Designing a minibinder against a bacterial putative addiction module antidote protein

Target sequence: MPKRVRDYEEDLVEKLRDIEFAAEYLNASLEDSGEGAEERFLMALRQVAKAHGMTNVAEKSGMARQAMYRALSETGNPELSTLKSLLDAMGLKLAVEQKPRAS

Starting binder sequence: SLKEEIKRIEYKIKQFQEILTLFKKYKGPKAEPAIYILEKALKRLRKILAILKKELEEEEGEEEEEEEEEEEEEQ

Co-folded model of the target and the binder:
């Protein structure tokens, strides 16, 4: 039988309703470009989408809900247009930053 | 203002720290990737905070202007 245990992820997801918190969380998930970075970003994006309501995000991005789950899955590889549509649906946009360097 | 931005960053650090503390206390099998992200966010924010505090210090030099007037107003 499955047990109902407090899911501490729910506290994180609730915080992710704050768009400034969500943006910082997503950007942090990409800070390291090493192994596992894409999987962490997709996980973080899934969590932010959950915070905004998966049905709501799917409607605003023009995606079927199950297609969105597949795109954001651990093995997902969403196209750039898909990623942009999902972020836009949540009030976010893609941007690039210069990497720090020693001078 | 620089002071307002510093307070904003300090508040964000507090928010991320609270969630990180919760995740470390209730370690589940899925907690490690989120802990990693939360720690990276804190590292980013603390770097920003340090830069802003240094800029505030430099902007004002020795911040204290002697400003003391003990005045008793008659009126």

All structures and changes in binding described here are computed predictions, not measurements.

Design 1. E18A+K27N+Y36I+R44Y is a far poorer predicted binder than the starting design, which remains the incumbent. On the binder's second helix, R44 forms salt bridges with target E24 and E31, whereas the uncharged tyrosine only grazes E31. Isoleucine at 36 still rests against target R40 but cannot make the tyrosine's hydrogen bond to D32. Positions 18 and 27 had little or no contact to lose. The missing polar interactions are a plausible cause, though no mutation is tested alone.

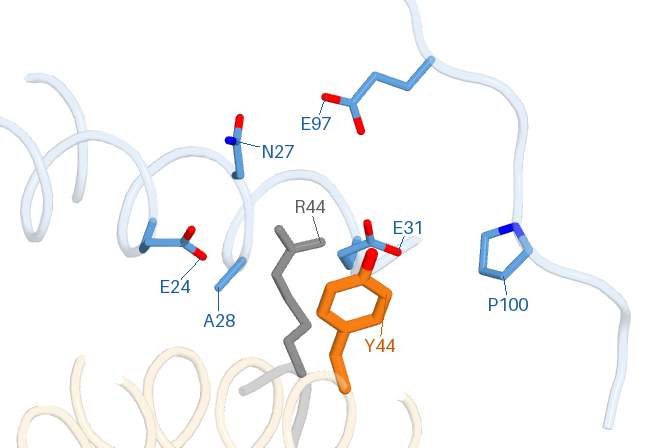
R44Y near target E24, A28 and E31, with the old side chain in gray, the new one in orange and target residues in blue. Only one of the repeated predictions is pictured each time, with dashes for its possible hydrogen bonds; the text follows the consensus of the predictions, so the two can differ.

Design 2. With Q15H+E18A+F23I+L45E, predicted affinity falls. Histidine at 15, on the first helix, preserves the contact with target F21, while the smaller isoleucine at 23 keeps target Y8 but loses L12. L45E replaces a leucine lying against target E24 with a second negative charge. Repulsion there may contribute, and the set is dropped.

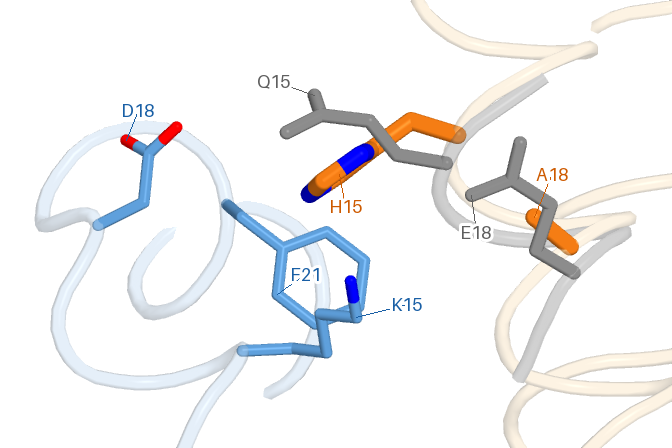
Q15H and E18A beside target K15, D18 and F21.

Design 3. L38Y ranks far worse. The leucine, on the second helix, packs against target Y25, and with tyrosine in its place the binder has no reliably predicted pose. The likely reading is that this spot has too little room for a rigid ring carrying a hydroxyl.

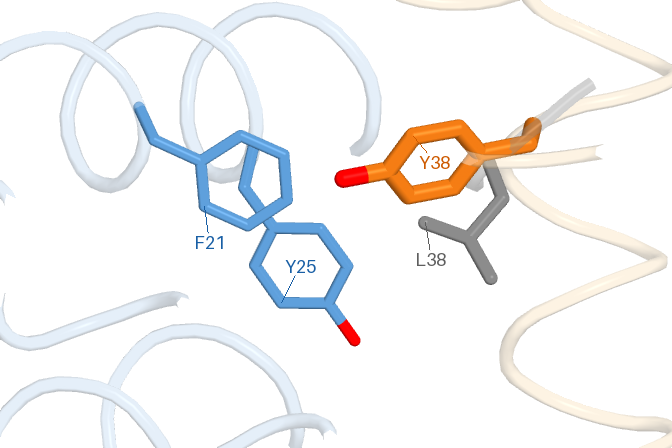
L38Y next to target F21 and Y25.

Design 4. F16I+L22G+F23Y+A41E is predicted to impair binding severely. Binder F16 spans target F21, E24 and Y25, but isoleucine reaches only F21. Glycine at 22 gives up most of the leucine's contact with target Y8 and D11, and is also a poor helix former. Tyrosine at 23 retains its predecessor's contacts and adds target E9. Glutamate at 41 sits close to the like-charged target E24, and binder R44 loses its bridge to E31. Several of these changes could be costly.

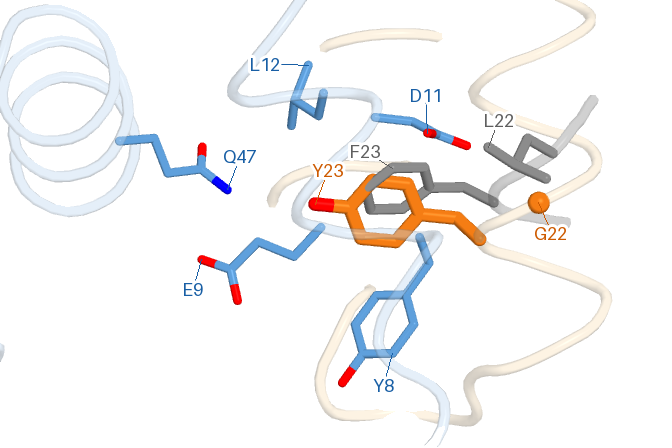
F23Y and L22G near target Y8, E9, D11 and L12.

Design 5. Y26V leaves predicted affinity about the same. Late in the first helix, the tyrosine leans on target Y8; valine does too, and also meets R4 and V5. An aromatic ring seems unnecessary here, but the wider contact brings no clear gain, so the incumbent stays.

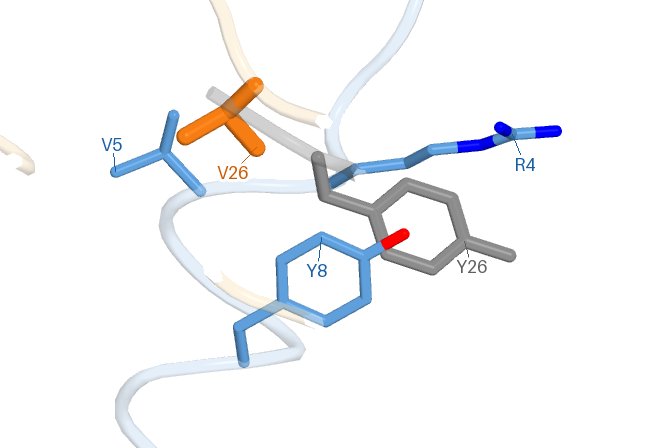
Y26V with target R4, V5 and Y8.

Design 6. A34V is a better predicted binder. The alanine, early in the second helix, only brushes target L12, Y25 and M43. Valine's two extra methyl groups let it settle against L12 and M43, probably filling spare space between these hydrophobic side chains. This design becomes the incumbent.

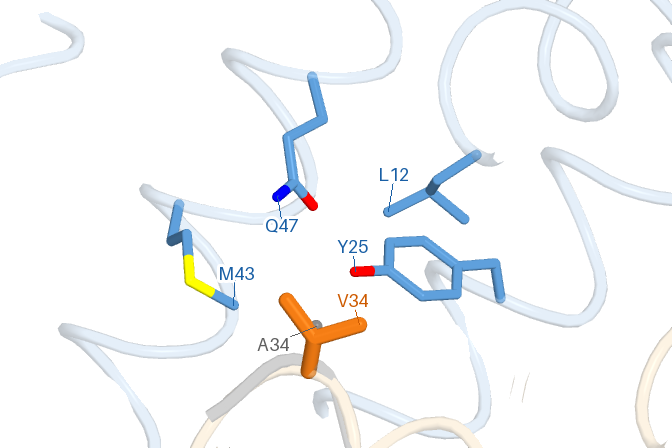
A34V among target L12, Y25, M43 and Q47.

Design 7. L38Y, now made alongside V34, again sends predicted affinity sharply down. The leucine's contact with target Y25 gives way to a complex that cannot be placed with confidence. The same result in both backgrounds supports the idea that tyrosine does not fit here.

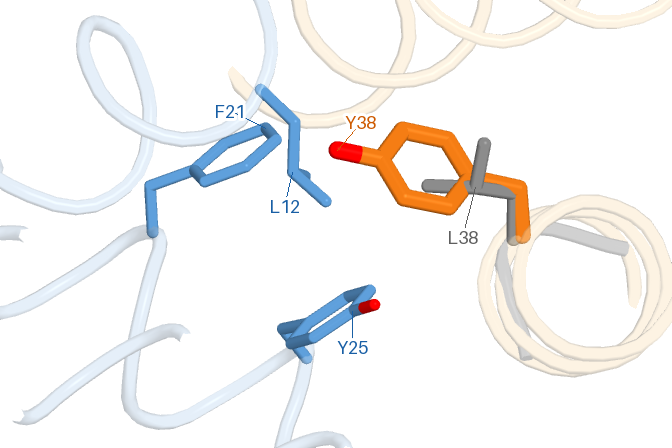
L38Y with target L12, F21 and Y25.

Design 8. I19F+L22R+L38M+R44D ranks far below the incumbent. No dependable pose emerges, so only the old contacts can guide us. Binder I19 lies against target D11, L12 and K15, L22 against Y8 and D11, and L38 against Y25, and all are reshaped at once. Aspartate at 44 also reverses a charge that paired with target E24, E31 and E97. Crowding and repulsion are both possible.

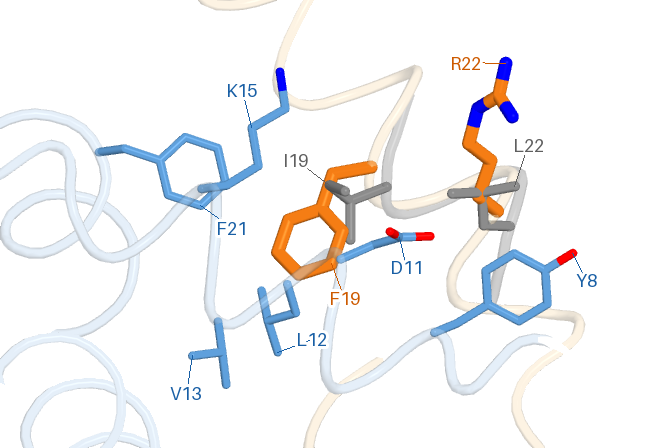
I19F and L22R, laid onto the earlier design's pose, near target Y8, D11, L12 and K15.

Design 9. Y36R ranks about level with the incumbent and is not kept. Arginine trades the tyrosine's hydrogen bond to target D32 for a salt bridge, but brings its positive charge near target R40. Binder K40 gains contact with target A28 and D32, while binder I37 loses A28 and R40. The gains and losses may simply cancel.

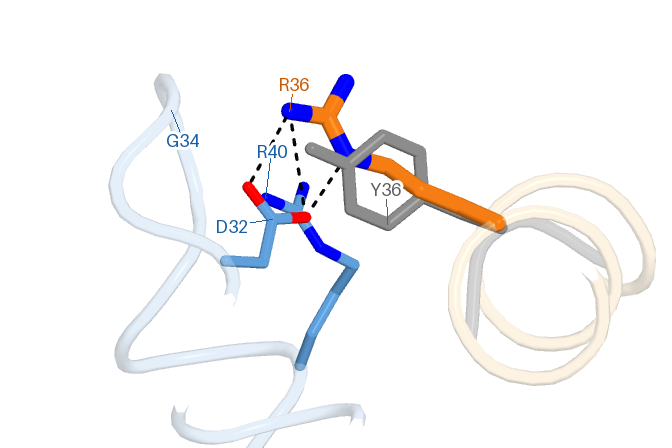
Y36R near target D32, G34 and R40.

Design 10. F16L+I19R+V34A+L38E is predicted to impair binding greatly. Leucine at 16 reaches only target F21, and the return to alanine at 34 surrenders the packing on target L12 and M43. Arginine at 19 gains a salt bridge to target D11, and glutamate at 38 a hydrogen bond to Y8, but both put charges against the hydrophobic L12. New polar contacts probably cannot repay the lost packing and the cost of shielding charges from water.

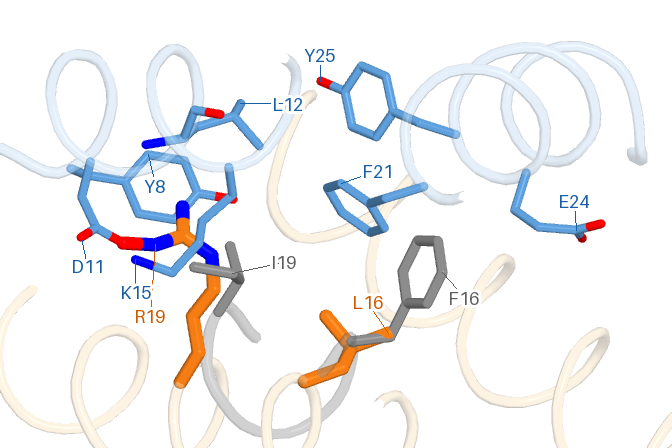
I19R and F16L facing target D11, L12, F21, E24 and Y25.

Design 11. For E18L+F23L+K40R+R44K, predicted affinity falls steeply, and the pose becomes uncertain. Leucine at 18 cannot form the salt bridge that E18 makes with target K15 in the incumbent, and F23L removes a ring from target Y8 and L12. The other two mutations preserve charge, although lysine at 44 may not bridge the target's glutamates as arginine's broad tip does. The old contacts do not single out a cause.

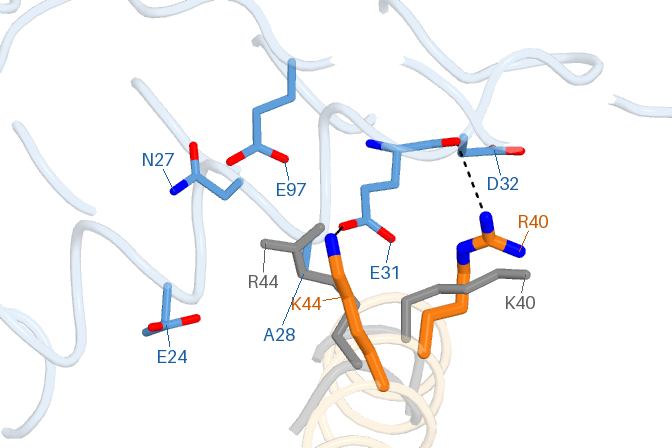
R44K and K40R near target E24, A28, E31 and D32.

Design 12. K40L makes no appreciable difference to predicted binding. The lysine, on the second helix, makes only glancing contact with target A28 and E31, while leucine packs against both. Closer contact on this partly acidic surface apparently earns little, and the incumbent stands.

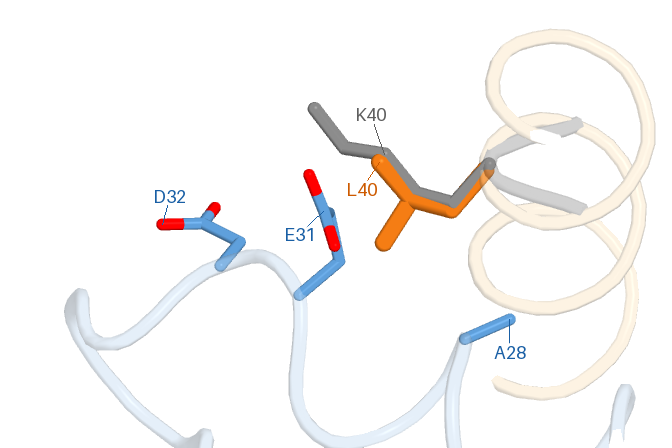
K40L beside target A28, E31 and D32.

Design 13. G28D also ranks about the same. The glycine, in the loop between the binder's helices, has no lasting contact with the target; aspartate touches target Y8 and hydrogen-bonds to it. Such a bond may be worth little where water can do the same job. Glycine is retained.

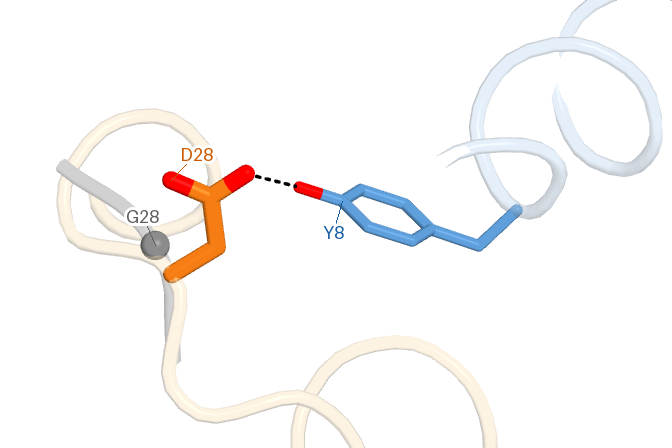
G28D next to target Y8.

Design 14. With I19L, predicted affinity holds steady. Leucine keeps the isoleucine's contacts with target D11, L12 and K15 and adds F21. Either of these similarly sized hydrophobic residues seems to suit this first-helix position, and the incumbent is unchanged.

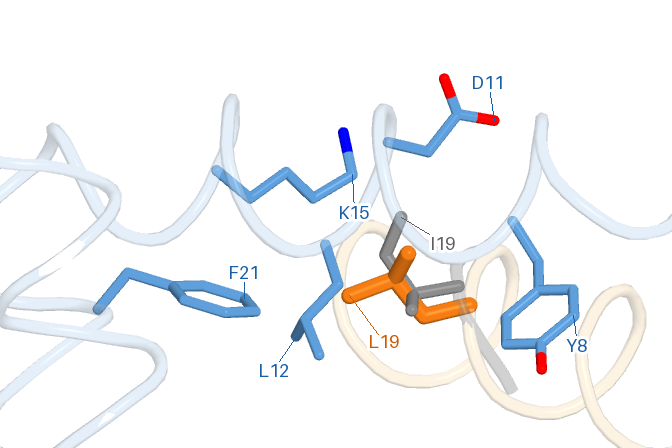
I19L among target D11, L12, K15 and F21.

Design 15. F23I+K27G+Y36R+E72D is predicted to improve binding and becomes the incumbent. Isoleucine at 23 keeps target Y8 but loses L12, glycine at 27 just brushes Y8, and position 72, in the acidic tail, has no stable contact before or after. Arginine at 36 again pairs with target D32 while lying near R40, and binder K40 gains contact with target A28. Y36R alone was neutral and F23I also appeared in the poorer design 2, so the gain belongs to the combination, and the contacts do not clearly explain it.

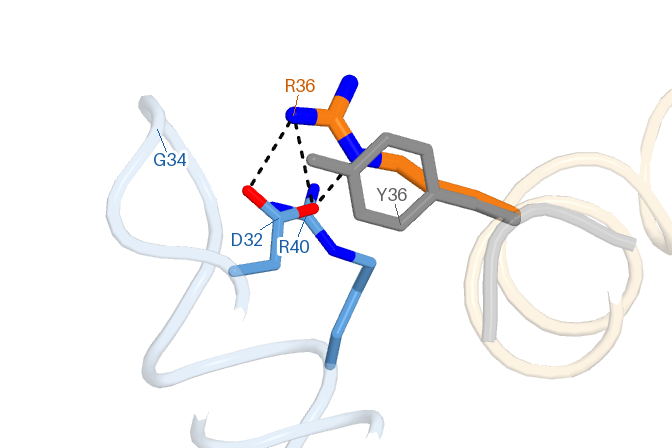
Y36R with target D32, G34 and R40.

Design 16. K25Q+Y26L+A31Y+A41R is a much poorer predicted binder, and its pose shifts. Glutamine at 25 gains a hydrogen bond to target Y8, and position 26 moves from target R4 to Y8 and E9. Where the small A31 rested on target Y8, tyrosine reaches M43 and Q47. Arginine at 41 forms a salt bridge with target E31. Meanwhile, binder F16 loses target Y25, I19 loses D11 and I23 loses Y8. The larger side chains at 31 and 41 may push the binder out of register, at a cost the new bonds do not cover.

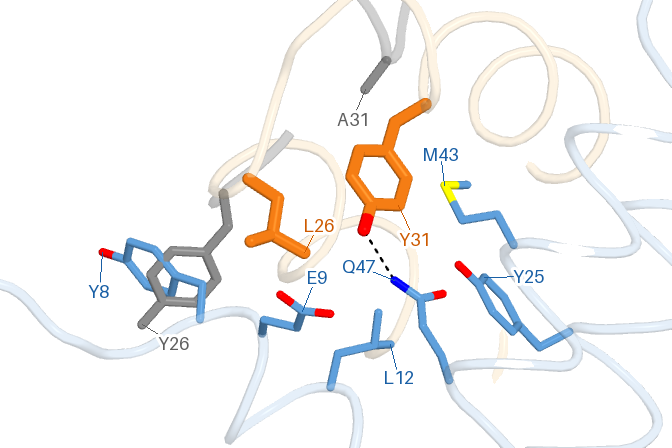
Y26L and A31Y, with the old binder laid onto the new pose, near target Y8, E9, M43 and Q47.

The best design overall is design 15, which carries F23I+K27G+A34V+Y36R+E72D relative to the start. It ranks better than the starting design, and its interface is predicted with confidence.

Final binder sequence: SLKEEIKRIEYKIKQFQEILTLIKKYGGPKAEPVIRILEKALKRLRKILAILKKELEEEEGEEEEEEEEEEDEEQ

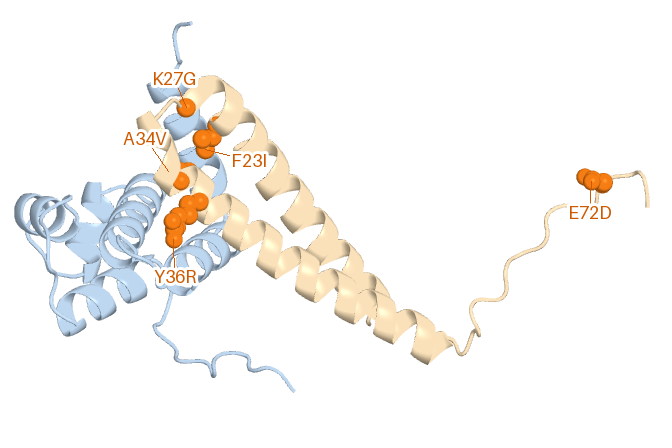
The whole final complex, with the target in pale blue, the binder in pale orange and the side chains that differ from the start as orange spheres.

For this target, the predictions favor a closely fitted hydrophobic center. Binder F16, I19, V34, I37 and L38 together cover target L12, F21, Y25, A28 and M43. The clearest evidence supports valine over alanine at 34 and leucine over tyrosine at 38, while isoleucine and leucine serve equally at 19. Phenylalanine at 16 reaches more of the target than its aliphatic replacements, though these were only tried with other mutations. Nearby, binder L22, I23 and the small A31 meet target D11 and Y8.

Around that center, the predictions favor complementary charge: arginine at 44 for target E24 and E31, glutamate at 18 for K15, and tyrosine or arginine at 36 for D32. Every design that replaces R44 ranks far worse, although each carries other changes too. Positions 26, 28 and 40 tolerate the substitutions tried singly, but their added contacts bring no predicted gain.

The firmest thing to avoid is tyrosine at 38. The combined mutations also argue, less directly, against acidic residues at 41, 44 and 45 near target E24, charges at 19 and 38, and bulky side chains at 31 and 41. A new hydrogen bond or salt bridge is not enough to raise predicted affinity when the central packing suffers.